Side-chain replacements in a minibinder for a Corynebacterium MarR regulator

The binder covers a largely helical surface of its target, a MarR family transcriptional regulator from Corynebacterium. This surface includes a helix with exposed nonpolar side chains, a neighboring loop, and a patch rich in lysine and arginine. All structures and binding effects described here are computed predictions, with no experimental measurement behind them.

Target sequence: MESIVMMCPMESKFVTDVSSSFCSEMLFSSLVNAQICAWSKIDKAAKIVPGMNAARYLILQNILHHPEGLGVTGLARIQRITDGAASKLCERLESIGLVIRKRLEKDKRRQVIMVTPEGRAAFEEARTHVDEATTQFFSSLTTEEHLQLIDMLRRLSCGEENIDPKGDK

Starting binder, 63 residues: MDKEIKKELIDAHADDIDSALKFLRDLRKKGYSDEEIYEIIKAALGDLYAFLLYEAFKNSKNQ

The predicted pose of the binder on its target:
């Protein structure tokens, strides 16, 4: 049987006020369910493109959003996954030709992950399906509700990702 | 924590989420508790997947 404590094992504390505690539990459960549903729909959409799924799509998206270059450690930090998980995902992408490793001119001891032309093509094709799925997922909300939700989620998020610009440390 | 279990979960997840879920169901059949499975996911895959994969695992069939 899962519990709120097991779902959030970090140092969170439960509110002792019964009515306040119930609202917080409802909000947390709602966030959990929404994320699971969104991830499932994104994964299904990405899989329309051969070799793609949500995890690989997210890796490619993050690499493309960081043109300065990201290594495995930087990707792990941004995505809040282990170095081992990030490394294996990149290994799978490399094995199918979607990414390559490259040494930086100014710091040849460091490797960054670069998206190949084939990887960009696969990402852009998957992005079409993913964008459609996310648009549909949020379509039950009005434009005002979208803006309110974005604002509320930004206020709740733990700061921006802190990445090492060099990526391999 | 069993280093081979972590490696196998990392490999399965890198293939796809369904492979990871099957691996986790096999761990349950071997007697691992849901709490132990959560900690294995967190140690192997990190915070994002400790949340995503564990919740998918809990919501799937209890077979």
């Amino acid at each position: 049987m899962e519990s709120i404590v097991m779902m959030c094992p970090m140092e969170s504390k439960f509110v002792t006020d019964v009515s306040s505690s119930f609202c917080s539990e409802m909000l947390f459960s709602s966030l959990v369910n929404a994320q699971i549903c969104a991830w499932s729909k994104i994964d299904k959409a990405a899989k329309i493109v051969p070799g793609m799924n949500a995890a690989r799509y997210l890796i490619l998206q993050n690499i493309l959003h960081h043109p300065e270059g990201l290594g495995v450690t930087g990707l792990a930090r941004i995505q809040r996954i282990t170095d081992g998980a990030a490394s294996k995902l990149c290994e799978r992408l490399e094995s199918i030709g979607l990414v390559i490793r490259k040494r930086l001119e100014k710091d040849k001891r460091r490797q960054v992950i670069m998206v190949t032309p084939e990887g960009r093509a696969a990402f852009e094709e998957a992005r079409t399906h993913v964008d459609e799925a996310t648009t549909q997922f949020f379509s039950s909300l009005t434009t005002e509700e979208h803006l309110q939700l974005i604002d509320m989620l930004r206020r709740l998020s733990c700061g921006e990702e802190n990445i090492d610009p060099k990526g391999d440390k | 924590m069993d280093k081979e279990i972590k490696k196998e979960l990392i490999d399965a997840h890198a293939d796809d989420i369904d492979s990871a879920l099957k691996f986790l169901r096999d761990l349950r059949k071997k007697g691992y508790s849901d709490e132990e499975i959560y900690e294995i996911i967190k140690a192997a895959l990190g915070d994002l997947y400790a949340f995503l994969l564990y919740e998918a695992f809990k919501n799937s069939k209890n077979q």

At the start, the binder's first helix meets target N53, R56, K88 and R92. The turn between its third and fourth helices follows the target loop from R80 to T82, and its fourth helix lies against target V32, Q35, I36 and W39. Each variant is made from the current lead, the best design so far, and compared with it. Replacements always refer to the binder.

1. Q: What does A44→P + L48→R do to the starting design?
A: The variant is predicted to bind much more weakly and is dropped. In the lead, binder A44 and L48 make backbone hydrogen bonds with target T82 and R80, respectively, and L48 rests against target I81. The variant cannot be placed reliably on the target. Proline may distort the third helix, or arginine may bring charge into a nonpolar spot.

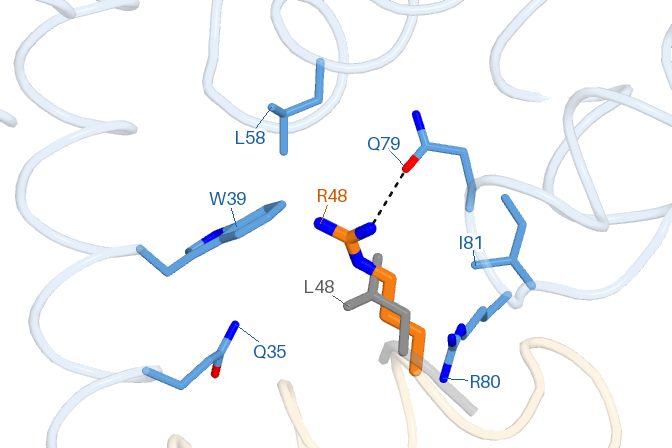
L48→R near target W39, R80 and I81, with the old side chain in gray, the new one in orange and target residues in blue. Only one of the repeated predictions is pictured each time, with dashes for its possible hydrogen bonds; only those that persist from model to model count as bonds in the text.

2. Q: How does N59→Q, late in the fourth helix, fare?
A: Predicted binding is about the same, so the lead stays. Binder N59 has no lasting contact, while the longer glutamine reaches target I36. That added touch brings no clear benefit here.

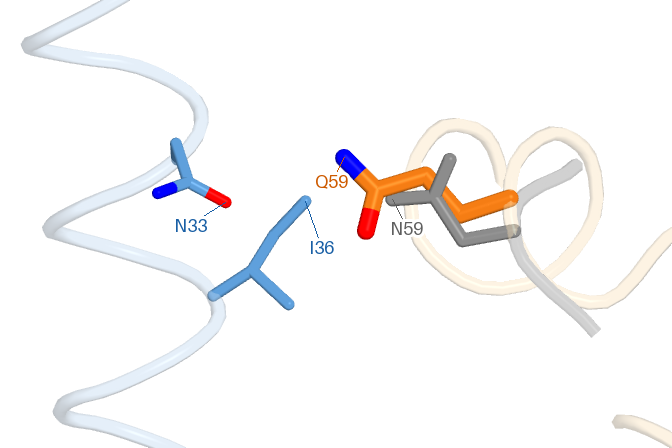
N59→Q beside target N33 and I36.

3. Q: What follows from K30→E + N59→R?
A: The modelled interaction gets much weaker, and neither is kept. Binder position 30, in the second helix, stays off the target, while R59 reaches target I36. Elsewhere some packing is gained, but binder D47 and L48 lose their backbone hydrogen bonds to target R80, and binder D18 nears the like-charged target D43. These shifts may explain the decline, though they do not show which replacement causes it.

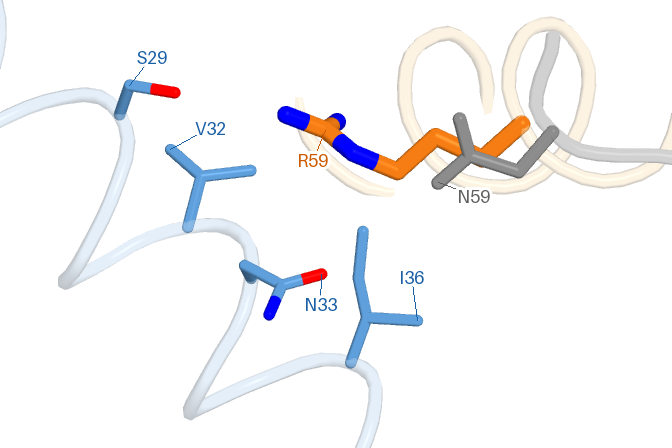
N59→R with target V32, N33 and I36.

4. Q: What happens with L45→T + L52→T?
A: This pair is far inferior by the score and is set aside. Binder T45 retains the backbone hydrogen bond to target T82. Binder T52 still touches target W39 but trades packing against target Q35 for a hydrogen bond, and binder H13 loses target L89. Threonine is smaller, more polar and less suited to helices than leucine, which could matter at either site.

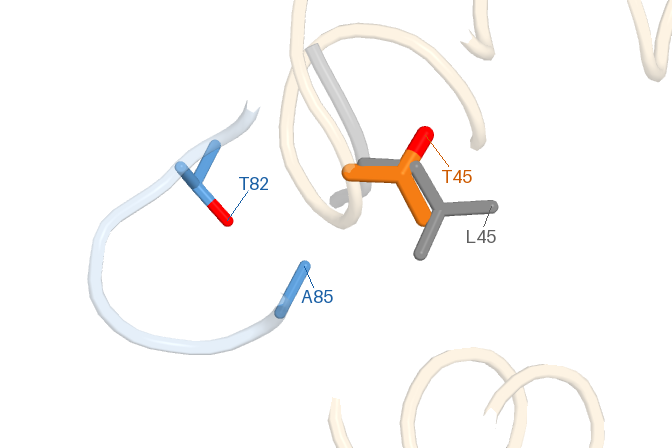
L45→T next to target T82 and A85.

5. Q: What is the effect of G46→N, in the turn before the fourth helix?
A: Much weaker binding is predicted, so glycine stays. Binder G46 only grazes target R80, I81 and T82, yet with asparagine no dependable bound arrangement emerges. The turn may need a backbone shape or a close approach that glycine allows most easily.

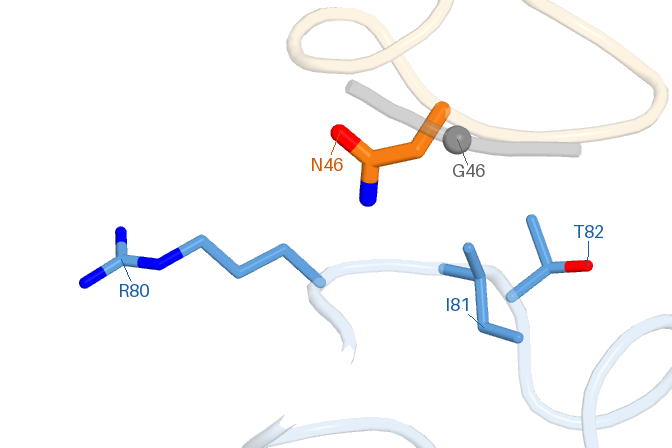
G46→N alongside target R80, I81 and T82.

6. Q: How does E35→M, in the third helix, compare?
A: It is level with the lead by the score and is not adopted. Neither side chain makes a persistent contact with the target, which fits the lack of effect.

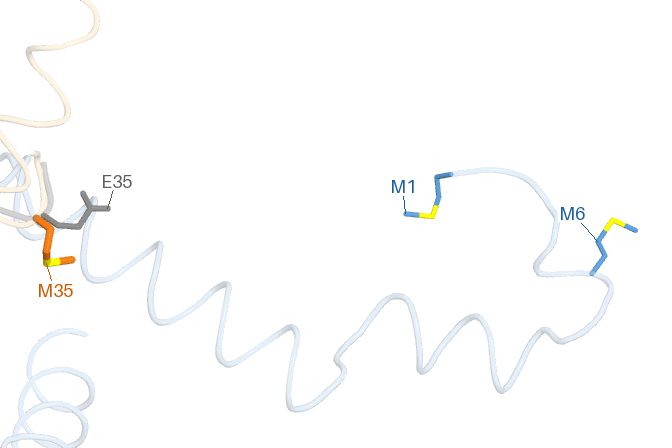
E35→M with target M1 and M6.

7. Q: What comes of D15→T + D16→M, where the first helix ends?
A: The design is predicted to bind far more weakly and is discarded. Binder D15 has a salt bridge to target R92 and a backbone hydrogen bond with target N53, while D16 only brushes target K47 and N53. The variant's position on the target is uncertain. Removing acidic groups beside a basic patch is a plausible cause.

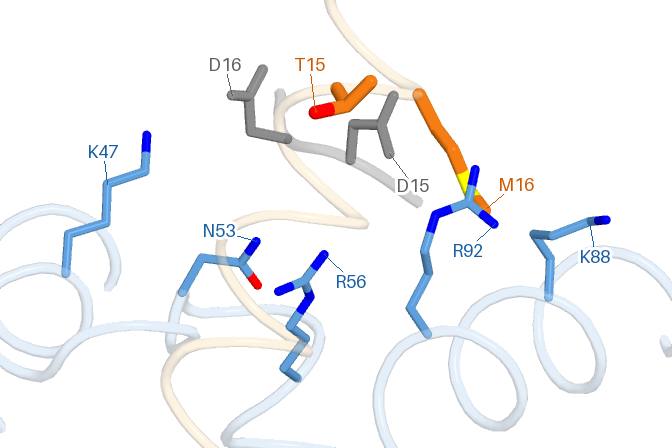
D15→T + D16→M, laid onto the earlier design's pose, near target K47, N53, R56 and R92.

8. Q: What does A56→M do in the fourth helix?
A: The variant is predicted to bind more tightly and becomes the current lead. Binder A56 has no regular contact, whereas methionine lies against target I36 and W39. Its long, flexible side chain probably covers nonpolar surface that alanine cannot reach.

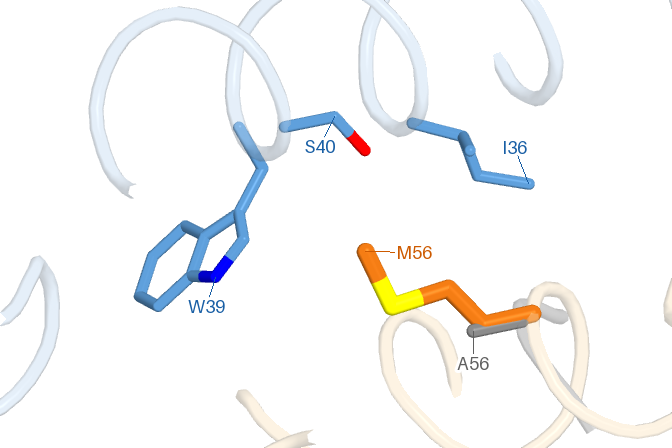
A56→M beside target I36, W39 and S40.

9. Q: How does the new lead respond to Y49→S?
A: The modelled interaction becomes much weaker, and tyrosine is retained. Binder Y49, in the fourth helix, sits against target W39 and I81, while serine merely skims target R80 and I81. Hydrogen bonds from binder A14 to target R56 and binder D47 to target R80 also disappear, suggesting that the ring helps seat the whole binder.

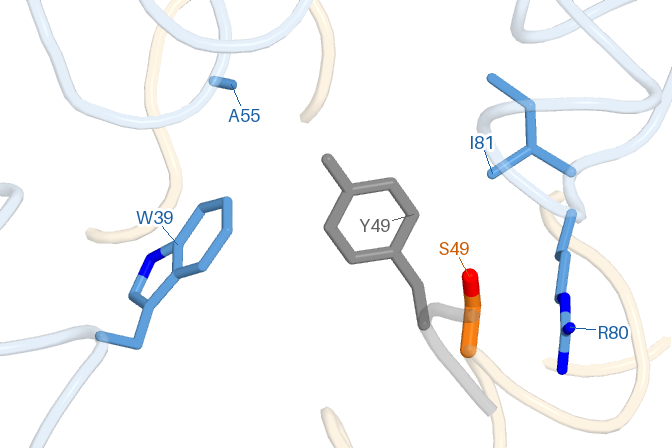
Y49→S among target W39, R80 and I81.

10. Q: Where does I17→F + A44→F leave the design?
A: It is inferior by the score, so the lead is unchanged. In the second helix, binder F17 presses on target W39, which isoleucine hardly reaches, and binder F44 keeps the backbone hydrogen bond to target T82. Despite some new packing elsewhere, binder Y49 loses target W39. One ring may displace another, although the replacements are not tested separately.

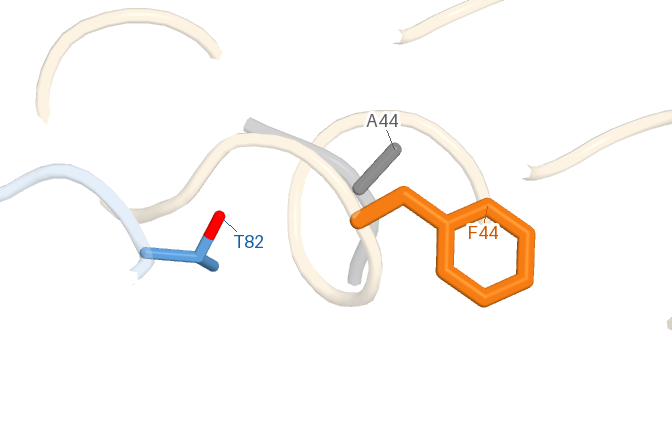
A44→F next to target T82.

11. Q: What results from D15→Q + E55→D?
A: Binding is predicted to be much weaker, and the pair is dropped. Binder Q15 keeps this lead's backbone hydrogen bonds with target N53 and R56 but loses the salt bridge to target R92, which also parts from binder A14. In the fourth helix, binder D55 holds target V32 but no longer I36. The lost charge pairing is a likely contributor, though not an isolated one.

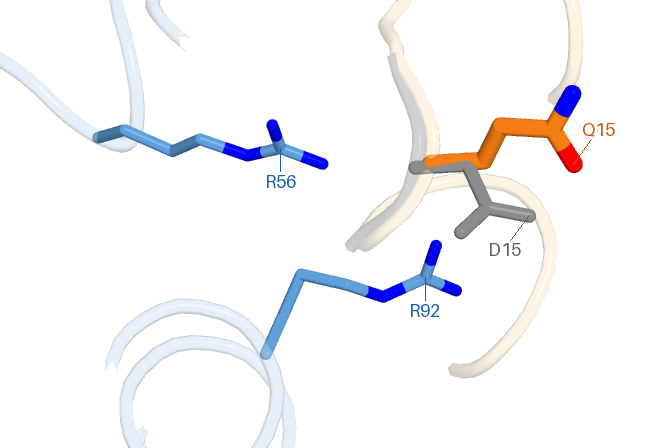
D15→Q with target R56 and R92.

12. Q: What about L48→M, early in the fourth helix?
A: The modelled interaction is essentially unchanged, and leucine stays. Methionine preserves the backbone bond to target R80 and the contact with I81, adding packing against target W39, L58, Q79 and R80. The contacts do not explain why this wider reach yields no gain.

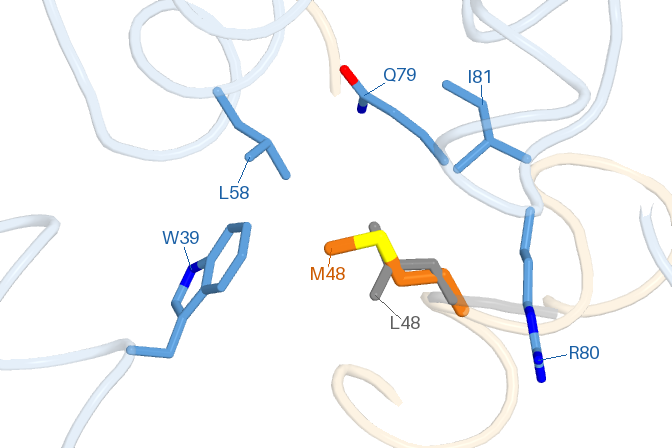
L48→M among target W39, L58, Q79, R80 and I81.

13. Q: How does D16→T + M56→V turn out?
A: By the score it is far inferior, and neither replacement is carried forward. Binder V56 touches target I36 but loses W39, consistent with a need for length here. Binder T16 also gives up a negative charge and a faint contact with target K47, so either change could contribute.

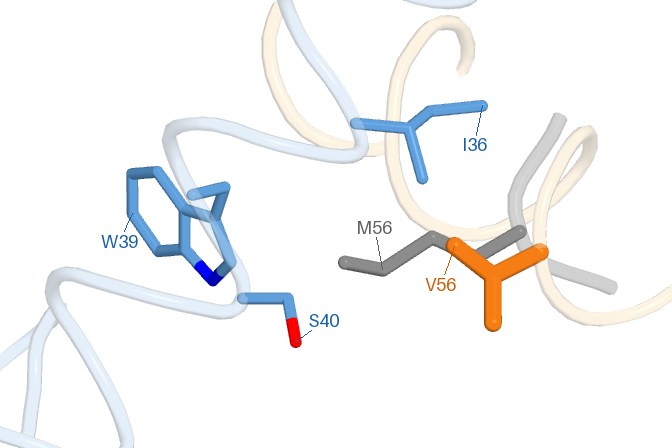
M56→V near target I36, W39 and S40.

14. Q: What is the outcome of D15→S + L52→M?
A: This variant is expected to bind much more weakly and is not kept. Binder S15 retains the backbone bond with target R56 but loses target N53 and the R92 salt bridge. Binder M52 keeps target Q35 and W39 but loses I36. Every variant lacking D15 falls sharply, which suggests that its charge matters, although each carries another replacement too.

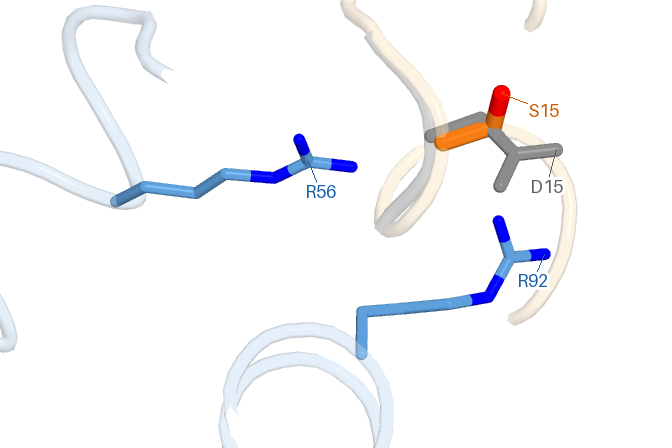
D15→S beside target R56 and R92.

15. Q: What happens with E55→G + N59→Q?
A: The modelled interaction gets stronger, and both join M56 in the current lead. Binder G55 gives up glutamate's packing on target V32 and scarcely meets I36, while binder Q59 lies against target I36 and hydrogen bonds to N33. Since N59→Q alone makes little difference in the starting design, glycine or the nearby M56 may help glutamine settle. Neither new replacement can take sole credit.

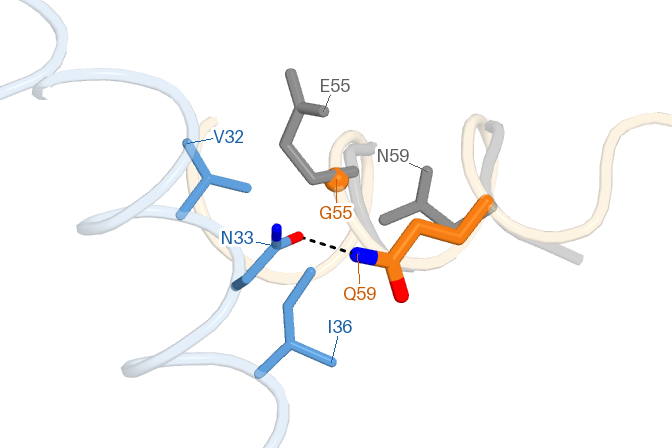
E55→G + N59→Q with target V32, N33 and I36.

16. Q: What does F51→Q change in the fourth helix?
A: Predicted binding hardly moves, and the lead keeps phenylalanine. Binder F51 contacts target F28, V32 and Q35, whereas glutamine only brushes Q35. The contacts leave it unclear why losing this packing costs so little.

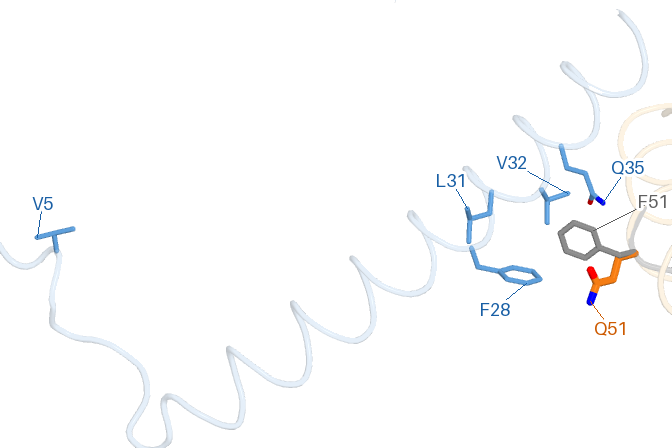
F51→Q near target F28, V32 and Q35.

17. Q: How does D47→E + L48→M fare?
A: It roughly ties with the lead by the score and is not taken up. Both binder positions keep their hydrogen bonds to target R80, which use backbone atoms and so can survive a change of side chain. Binder M48 adds packing on target W39 and R80, again without evident benefit.

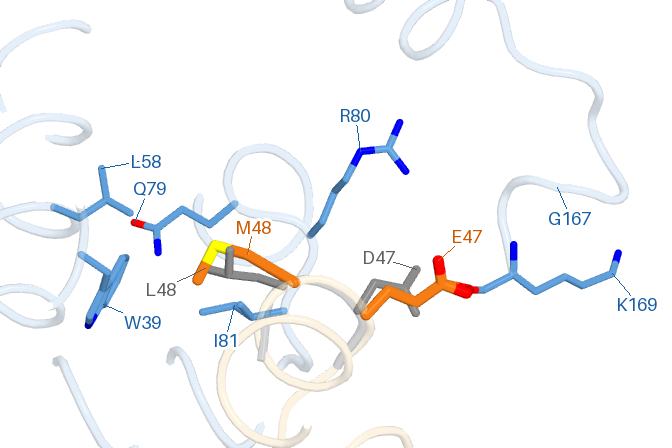
D47→E + L48→M with target W39, Q79, R80 and I81.

18. Q: What does K30→E do by itself?
A: The variant is predicted to bind about as tightly as the lead, which stays. Neither side chain engages the target. This points toward N59→R, or the combination, as the trouble in variant 3, though the lead has since changed.

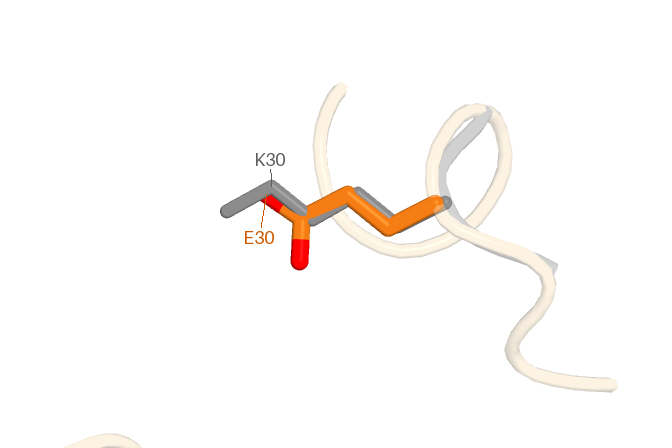
K30→E, with no target residue near enough to be drawn.

19. Q: What follows from K29→R + L48→M?
A: The modelled interaction stays about the same, and neither is adopted. Binder position 29, in the second helix, remains positively charged and without a stable target contact. Binder M48 adds target W39 and R80 to its packing on I81, and appears to be a comparable alternative to leucine.

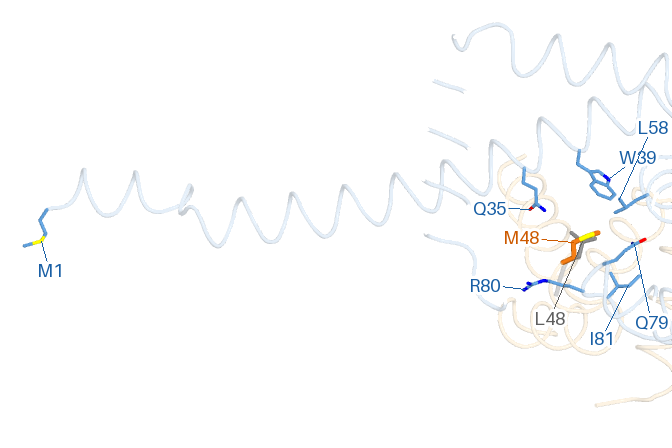
L48→M near target Q35, W39, R80 and I81.

The best design overall is variant 15, which carries A56→M + E55→G + N59→Q. It is predicted to bind more tightly than the start, and its interface is modelled with confidence.

Final sequence: MDKEIKKELIDAHADDIDSALKFLRDLRKKGYSDEEIYEIIKAALGDLYAFLLYGMFKQSKNQ

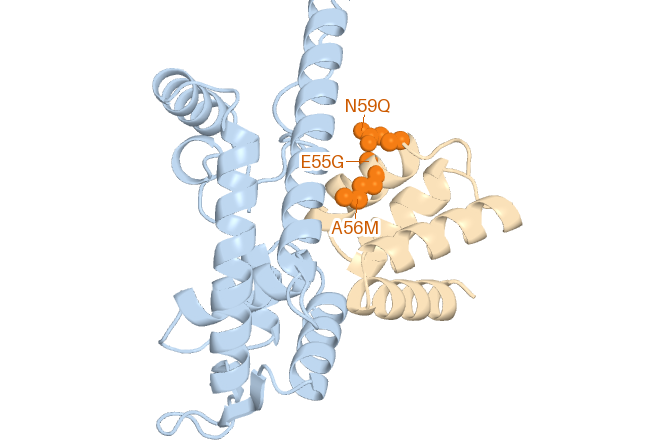
The whole final complex, with the target in pale blue, the binder in pale orange and side chains that differ from the start as orange spheres.

Against target I36, W39 and I81, the predictions favor sizable, mostly nonpolar binder side chains: an aromatic Y49, leucine at 52, a long methionine at 56, and leucine or methionine at 48. Beside them, they favor binder Q59, reaching target N33, together with G55. The target's basic patch appears to suit acidic partners. In the final model, binder D15 pairs with target R92, binder D11 with target K88 and R92, and binder D16 and D18 with target K47. Along target R80 to T82, the predictions favor preserving the backbone hydrogen bonds of binder positions 44, 45, 47 and 48, with glycine at 46.

The clearest things to avoid in the binder are asparagine at 46 and serine at 49. Paired replacements also argue, less directly, against removing D15 or D16, shortening M56, placing arginine at 48 or 59, swapping L45 and L52 for threonine, putting proline at 44, or adding phenylalanine at 17 and 44. Extra contacts alone do not ensure tighter predicted binding.